User: What is the target?

Expert: It is TusC, a sulfurtransferase complex subunit from Idiomarinaceae.

User: Here are the sequences.

Target: MLMFHFTKPANHASARQGLDMLLMAVSLDQPCCALYSGEALEQLLKPLSSFDPLKKIGMLDAVFDFADIYVDSASFTAMNVSVDNFRVPVKVIDSAEIDRLNSQAKHKLLF

Starting nanobody: QVQLQESGGGLVQAGGSLTLSCAVSGLIDSLNLVGWFRQAPGKEREFVAAIELIGGTTYYTDSVKGRFTISRDNAKNTVFLQMNSLKPEDTAVYYCAARAWSARTYRREPEDYDYWGQGTQVTVSS

Co-folded model of the target and the binder:
């Protein structure tokens, strides 16, 4: 499968660029997953204002029923938020699960 | 090159319990989903339960929620279906099924699964 690994904060240009590539891959039925770690968890948070350059994250769930959205558990704990603060359903996974996910990825794209 | 072997079927009285096992062998690391389906005589194969191999999320059909539990033993590469409070309408051949990684988000239809076991009979007497 193709892994989209997001590591940059919400205001970084690669956040939207990676999202657009992920949406294209999902729309073409490409076997893929998304992993968010570190500062990239900011991308998943519900916006505080009407300015929302990442609002298309919601299409993954609402348009495509794409459920393979993973969050690094260490990063999630450090952020000290609830999954209810996220704009889409996510799966919080530990380091062993991330290693398994990585072993199943033929290609990894970093953002 | 994945093989699935069901076991644990049999005859049980209504209200009783059974545990089904699905032993998974071959290219296990290629799989992301294992599920259970059942087929009663004269009916189509229907979804019962599934478990994701990463994240451990479980799914159940409404008629089995609270009675059936799907789980996995990673050390033995085995998926279990614990069936409690069994009813005569649970009588069926139970099939284990597995899916390789894909963009498919649906999990409740037989065509969503790539590998199938031979089935094990469960009979619940009144």
């Amino acid at each position: 499968m193709l892994m989209f690994h997001f590591t940059k904060p919400a205001n970084h240009a690669s956040a939207r660029q990676g999202l657009d590539m992920l949406l294209m891959a999902v729309s073409l039925d490409q076997p893929c997953c998304a992993l968010y770690s570190g500062e990239a968890l900011e991308q998943l948070l519900k916006p505080l204002s009407s300015f929302d350059p990442l609002k298309k994250i919601g299409m993954l769930d609402a348009v495509f029923d794409f459920a393979d959205i993973y969050v690094d558990s260490a990063s999630f704990t450090a952020m000290n938020v609830s999954v209810d603060n996220f704009r889409v359903p996510v799966k919080v996974i530990d380091s062993a699960e991330i290693d398994r996910l990585n072993s199943q990825a033929k290609h990894k794209l970093l953002f | 090159q994945v093989q699935l072997q069901e076991s644990g079927g049999g005859l049980v009285q209504a209200g009783g319990s059974l545990t089904l096992s699905c032993a998974v062998s071959g290219l296990i690391d290629s799989l992301n989903l294992v599920g259970w389906f059942r087929q009663a005589p004269g009916k189509e194969r229907e979804f019962v339960a599934a478990i994701e191999l990463i994240g451990g999320t479980t799914y159940y059909t409404d008629s089995v929620k609270g009675r059936f539990t799907i789980s996995r033993d990673n050390a033995k590469n085995t998926v279990f279906l614990q069936m409690n409070s069994l009813k005569p309408e649970d009588t069926a051949v139970y099939y284990c099924a597995a899916r390789a990684w894909s963009a498919r988000t649906y999990r409740r239809e037989p065509e969503d699964y790539d590998y199938w076991g031979q089935g094990t009979q469960v009979t619940v007497s009144s």

Where does the nanobody sit?

Expert: Its CDR2 meets the target's Tyr70, Lys91, Ile93 and the helix carrying Glu97, Arg100 and Leu101. CDR1 touches that helix at Gln104, while CDR3 reaches the target's Met1 and the loops around Asp29 and Asp65. Numbering is sequential along each chain, with no antibody scheme. All structures and outcomes here are predicted rather than measured.

User: What does I54L/G55W do?

Expert: It comes out behind in the prediction, with no reliable pose. In the starting CDR2, Ile54 rests against the target's Tyr70, Ile93, Arg100 and Leu101, and the Gly55 backbone hydrogen-bonds to target Glu97. Reshaping one or adding bulk at the other could spoil that fit.

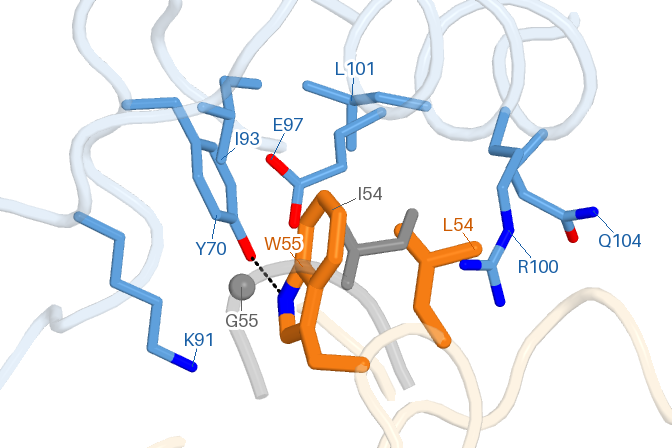
I54L/G55W, with old side chains gray, new ones orange and target residues, including Ile93, Glu97 and Leu101, blue. Throughout, dashed lines are the polar contacts of just the one model drawn; the text follows the consensus of the predictions, so the two can differ.

User: And I54A alone?

Expert: It is predicted to impair binding, and the pose is again uncertain. Alanine is probably too short to cover the largely hydrophobic patch beneath isoleucine.

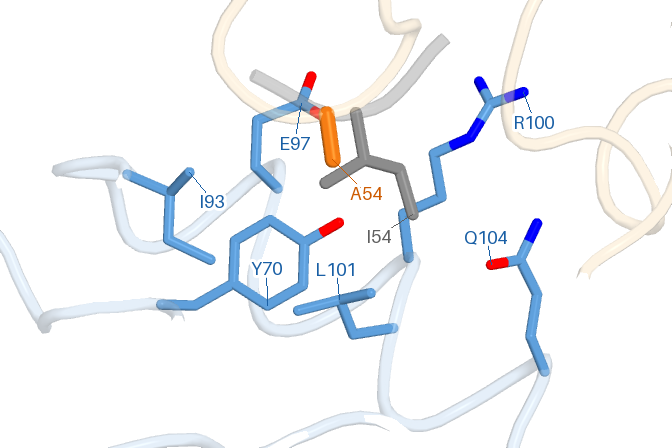
I54A near target Tyr70, Ile93 and Leu101.

User: What about Y106G in CDR3?

Expert: It is predicted to be harmless, with no real gain, so the starting design stays the current lead. Neither residue touches the target consistently, though neighboring Thr105 loses its contact with target Phe66 and its hydrogen bond to the target's Asp65 backbone.

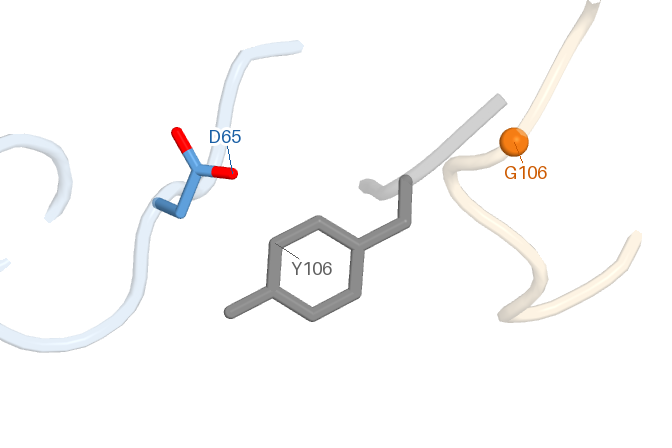
Y106G near target Asp65.

User: How does E52D/T105S fare?

Expert: It comes out ahead in the prediction and becomes the current lead. In CDR2, the shorter Asp52 keeps the salt bridge to target Lys91. In CDR3, Ser105 trades threonine's contacts with target Asp65 and Phe66 for packing on Ala67 and a hydrogen bond to its backbone. The binder's Tyr106 now hydrogen-bonds to Asp65. Either mutation could account for the gain.

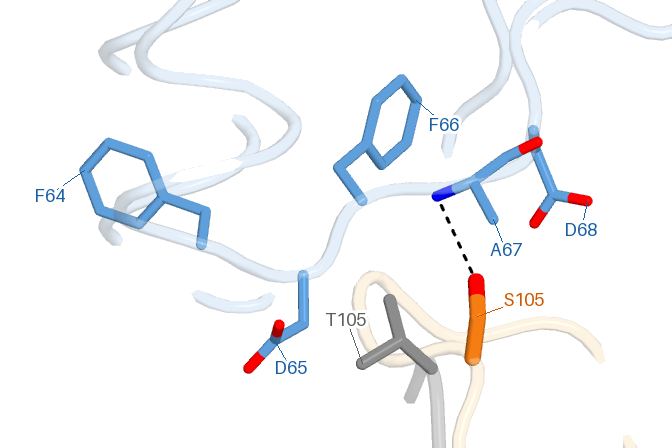
T105S beside target Asp65, Phe66 and Ala67.

User: What happens with L31F/W101L/Y106F?

Expert: This variant falls far behind in the prediction and finds no dependable pose. In the current lead, CDR3's Trp101 lies against the target's Met1, Asp68, Tyr70 and Leu101 and hydrogen-bonds to Gln104. Leucine lacks its broad ring and donor nitrogen. Phe106 also lacks the hydroxyl for bonding to target Asp65, and Phe31 enlarges a CDR1 residue that only grazed Gln104, so the cause is unresolved.

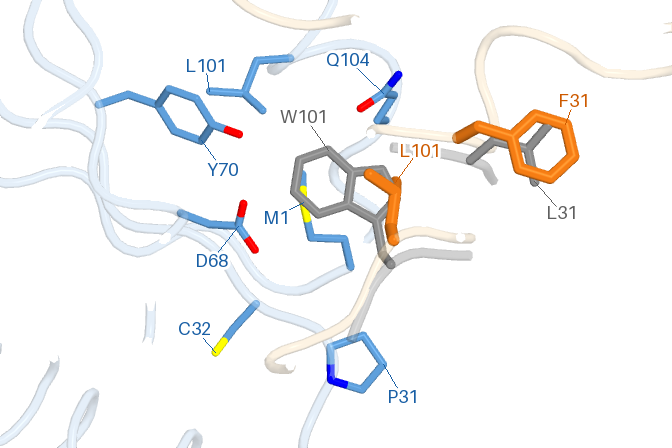
W101L and L31F near target Met1, Asp68, Tyr70 and Gln104.

User: And W101V by itself?

Expert: It is predicted to be very harmful, again leaving no clear pose. Valine is hydrophobic too, but presumably cannot span the surface that tryptophan covers.

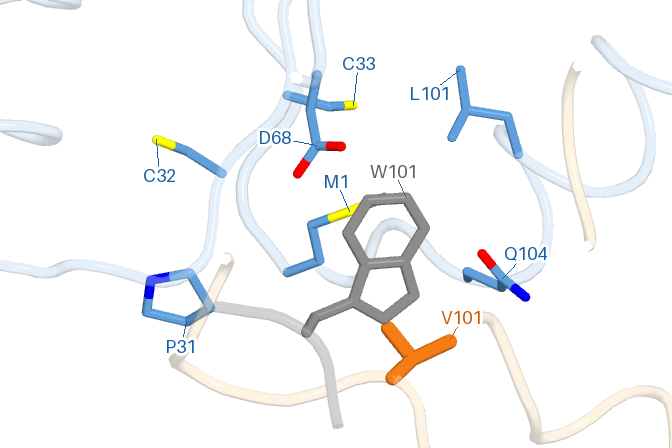
W101V near target Met1, Asp68 and Leu101.

User: What does A100G do?

Expert: It is predicted to improve binding and joins the current lead. This CDR3 position makes no lasting contact either way, but the binder's Arg104 gains a salt bridge to target Asp29, while Tyr106 loses its hydrogen bond to target Asp65. Glycine's flexibility may let the loop settle differently.

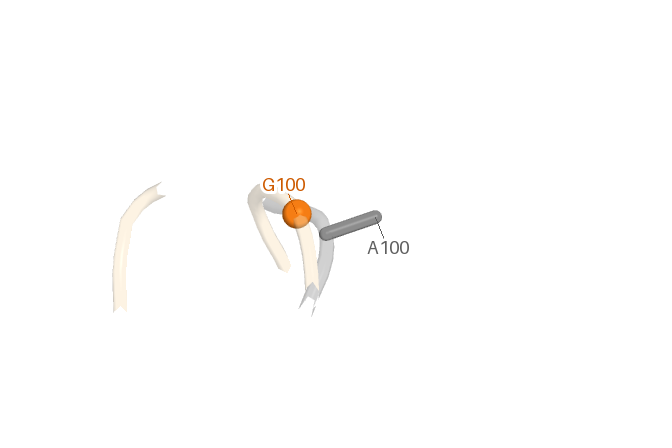
A100G, with no target residue close enough to draw.

User: How about W101M/S102H?

Expert: The pair is predicted to be harmful. Met101 still touches the target's Met1 and Asp68, but gives up Tyr70, Leu101 and the hydrogen bond to Gln104. His102, like the serine, only brushes target Pro31, Cys32 and Asp68. The missing ring is the likelier cause, though this variant cannot separate the two.

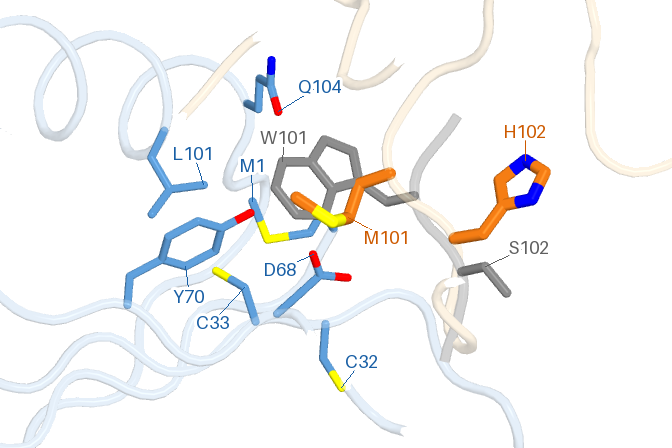
W101M/S102H near target Met1, Asp68 and Tyr70.

User: And L53F/G55S/R104Y?

Expert: It comes out behind in the prediction. In CDR2, Phe53 gains a backbone hydrogen bond to target Arg100, while Ser55 touches target Lys91 and loses glycine's bond to Glu97. In CDR3, Tyr104 packs against target Asp29 and Phe64 but, being neutral, cannot keep the salt bridge. The binder's Asp52 also approaches the like-charged target Asp68. Together, these costs may outweigh the new contacts.

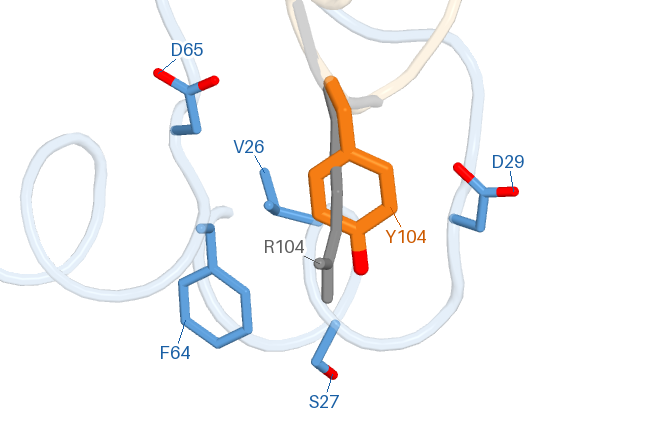
R104Y beside target Asp29 and Phe64.

User: What about W101G/D112A?

Expert: It is predicted to impair binding severely, and no convincing pose emerges. CDR3's Asp112 had no regular contact with the target, so suspicion falls on removing the whole Trp101 side chain.

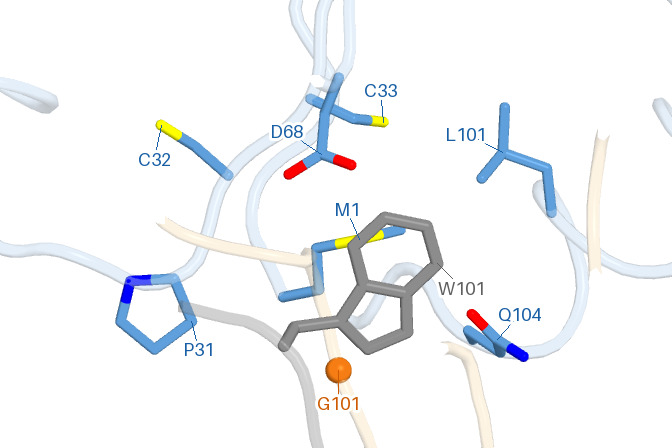
W101G near target Met1, Asp68 and Leu101.

User: What does T57S do?

Expert: It is predicted to be neutral and is not kept. Both side chains barely reach target Lys91 from CDR2, so the methyl group seems to matter little.

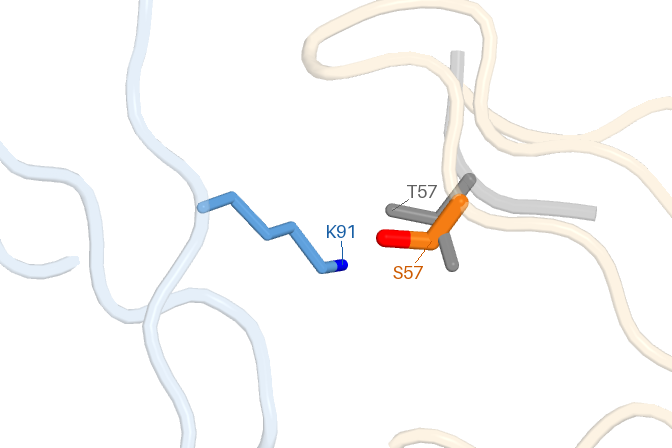
T57S near target Lys91.

User: And D29S in the binder's CDR1?

Expert: This mutation is predicted to be harmful. Aspartate and serine both only skim target Gln104, but elsewhere the framework's Arg72 loses a salt bridge to target Glu97. The effect may be indirect, since the local contacts do not explain it.

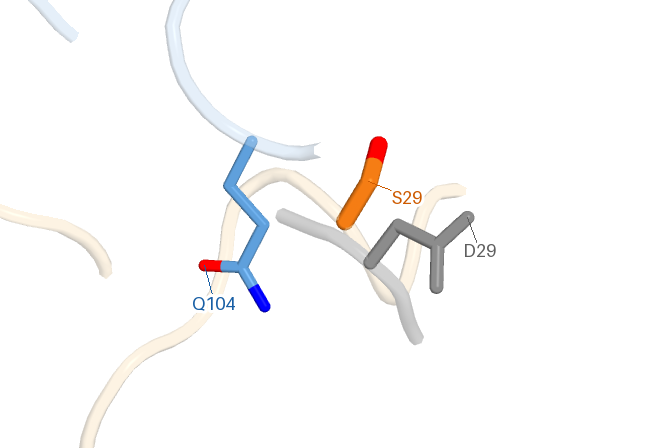
Binder D29S near target Gln104.

User: How does S102T fare?

Expert: It is predicted to be helpful and is carried into the current lead. Threonine stays in light contact with target Pro31, Cys32 and Asp68, while neighboring Trp101 adds packing against target Gln104. The branched side chain may steady the loop beside the ring.

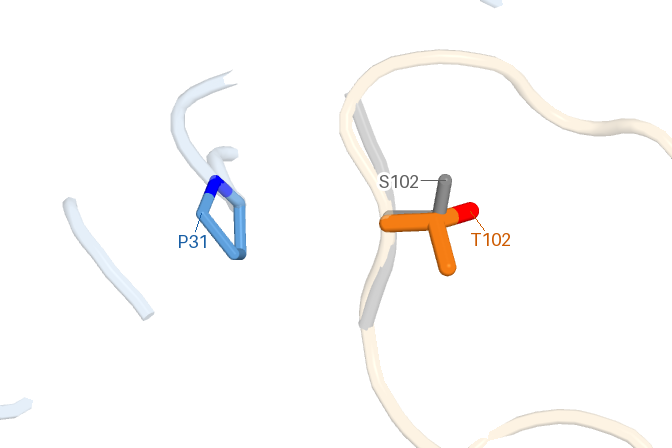
S102T near target Pro31.

User: What happens with W101Y/A103L/R107L?

Expert: The prediction puts it far behind, without a trustworthy pose. All three mutations lie in CDR3. Tyrosine is aromatic but differs from tryptophan in shape and donor position, Leu103 may crowd target Asp29 where alanine fitted, and Leu107 removes a charge near target Ala67. Any of these could contribute.

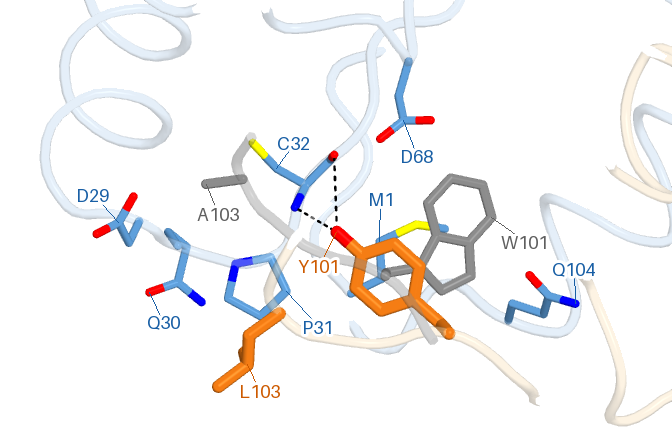
W101Y and A103L near target Met1, Asp29 and Asp68.

User: And Y106G/Y113F/D114N?

Expert: It comes out far ahead in the prediction and becomes the current lead. Where Tyr106 leaned on target Asp65, Gly106 forms a backbone-to-backbone hydrogen bond with it. The binder also gains hydrogen bonds from Asn32 to target Asp68, the Leu53 backbone to target Arg100, and Tyr59 to target Lys91, though some contacts with target Gln104 and Glu97 go.

CDR3 positions 113 and 114 stay clear of the target before and after. Y106G alone changed little in the starting design, so the gain may depend on these partners or on the earlier mutations.

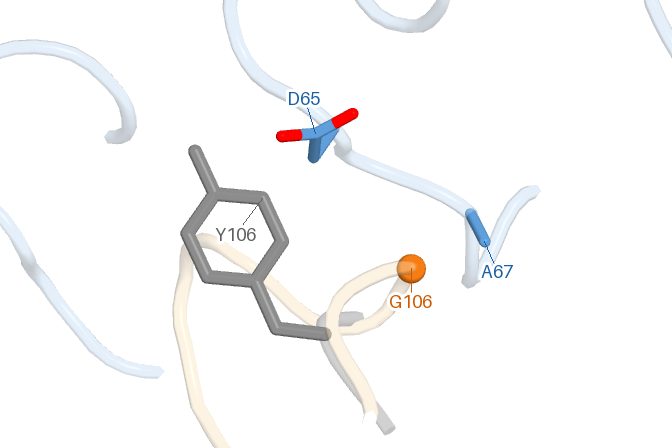
Y106G near target Asp65 and Ala67, with the old binder laid onto the new pose.

User: What about I54W?

Expert: It is predicted to impair binding sharply. Tryptophan reaches the target's Tyr70 and Gln104 but leaves Ile93, and the hydrogen bonds made by the binder's Leu53 and Tyr59 disappear. The binder's Asp52 also nears target Asp68. The large ring probably pushes CDR2 out of place.

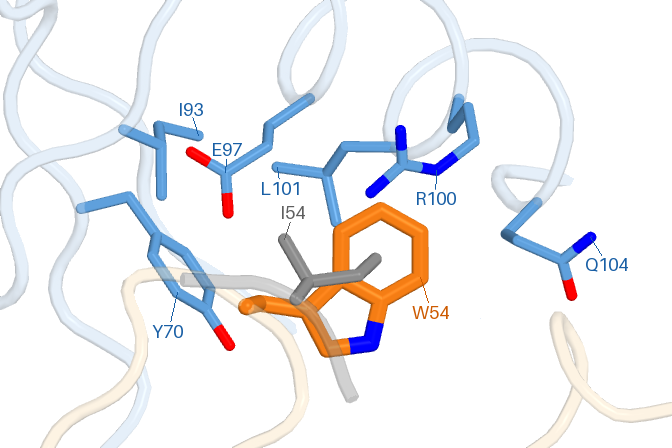
I54W near target Tyr70, Ile93, Arg100 and Gln104.

User: And W101I?

Expert: It comes out behind in the prediction. Isoleucine touches the target's Met1 and Cys32, giving up Cys33, Asp68, Tyr70, Leu101 and the hydrogen bond to Gln104. The binder's Asn32 and Ser105 also lose hydrogen bonds to Asp68. New CDR1 backbone bonds to Gln104 apparently do not make up for the ring.

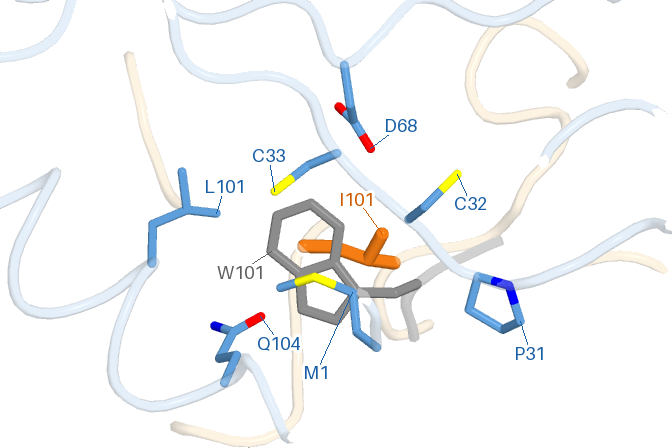
W101I near target Met1, Cys32 and Asp68.

User: Which design is best overall?

Expert: The one carrying E52D/A100G/S102T/T105S/Y106G/Y113F/D114N. It comes out far ahead of the start in the prediction, with a confidently modelled interface.

Final nanobody: QVQLQESGGGLVQAGGSLTLSCAVSGLIDSLNLVGWFRQAPGKEREFVAAIDLIGGTTYYTDSVKGRFTISRDNAKNTVFLQMNSLKPEDTAVYYCAARGWTARSGRREPEDFNYWGQGTQVTVSS

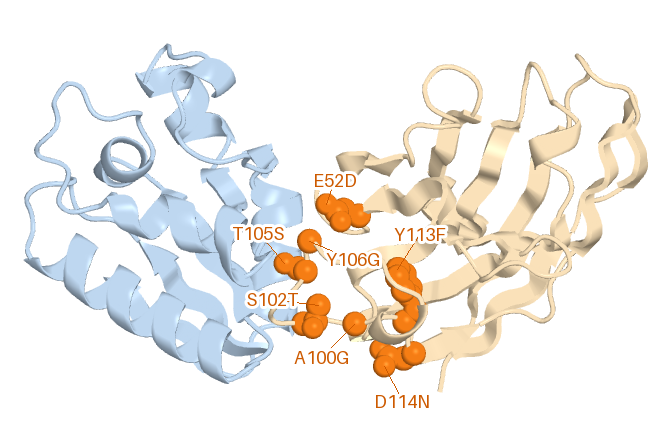
The final complex, with the target pale blue, the binder pale orange and side chains that differ from the start as orange spheres.

User: So what does this target want from a binder?

Expert: The predictions favor two hydrophobic anchors: Trp101, spread over the target's Met1, Cys33, Asp68, Tyr70 and Leu101, and the medium-sized Ile54, on the target's Ile93, Arg100 and Leu101.

Around them, the best design pairs opposite charges, Asp52 with target Lys91 and Arg104 with target Asp29. Its Asn32 and Tyr59 hydrogen-bond to target Asp68 and Lys91. The small Gly55, Ser105 and Gly106 bring its backbone close to target Glu97 and the loop from Asp65 to Asp68, although the contributions of these supporting residues are not isolated. Gly100 and Thr102 are each favored, probably for shaping CDR3.

The predictions argue against replacing the binder's Trp101, shrinking or enlarging its Ile54, or changing its Asp29 to serine. More tentatively, they discourage losing the charge on its Arg104 or bringing its Asp52 close to target Asp68.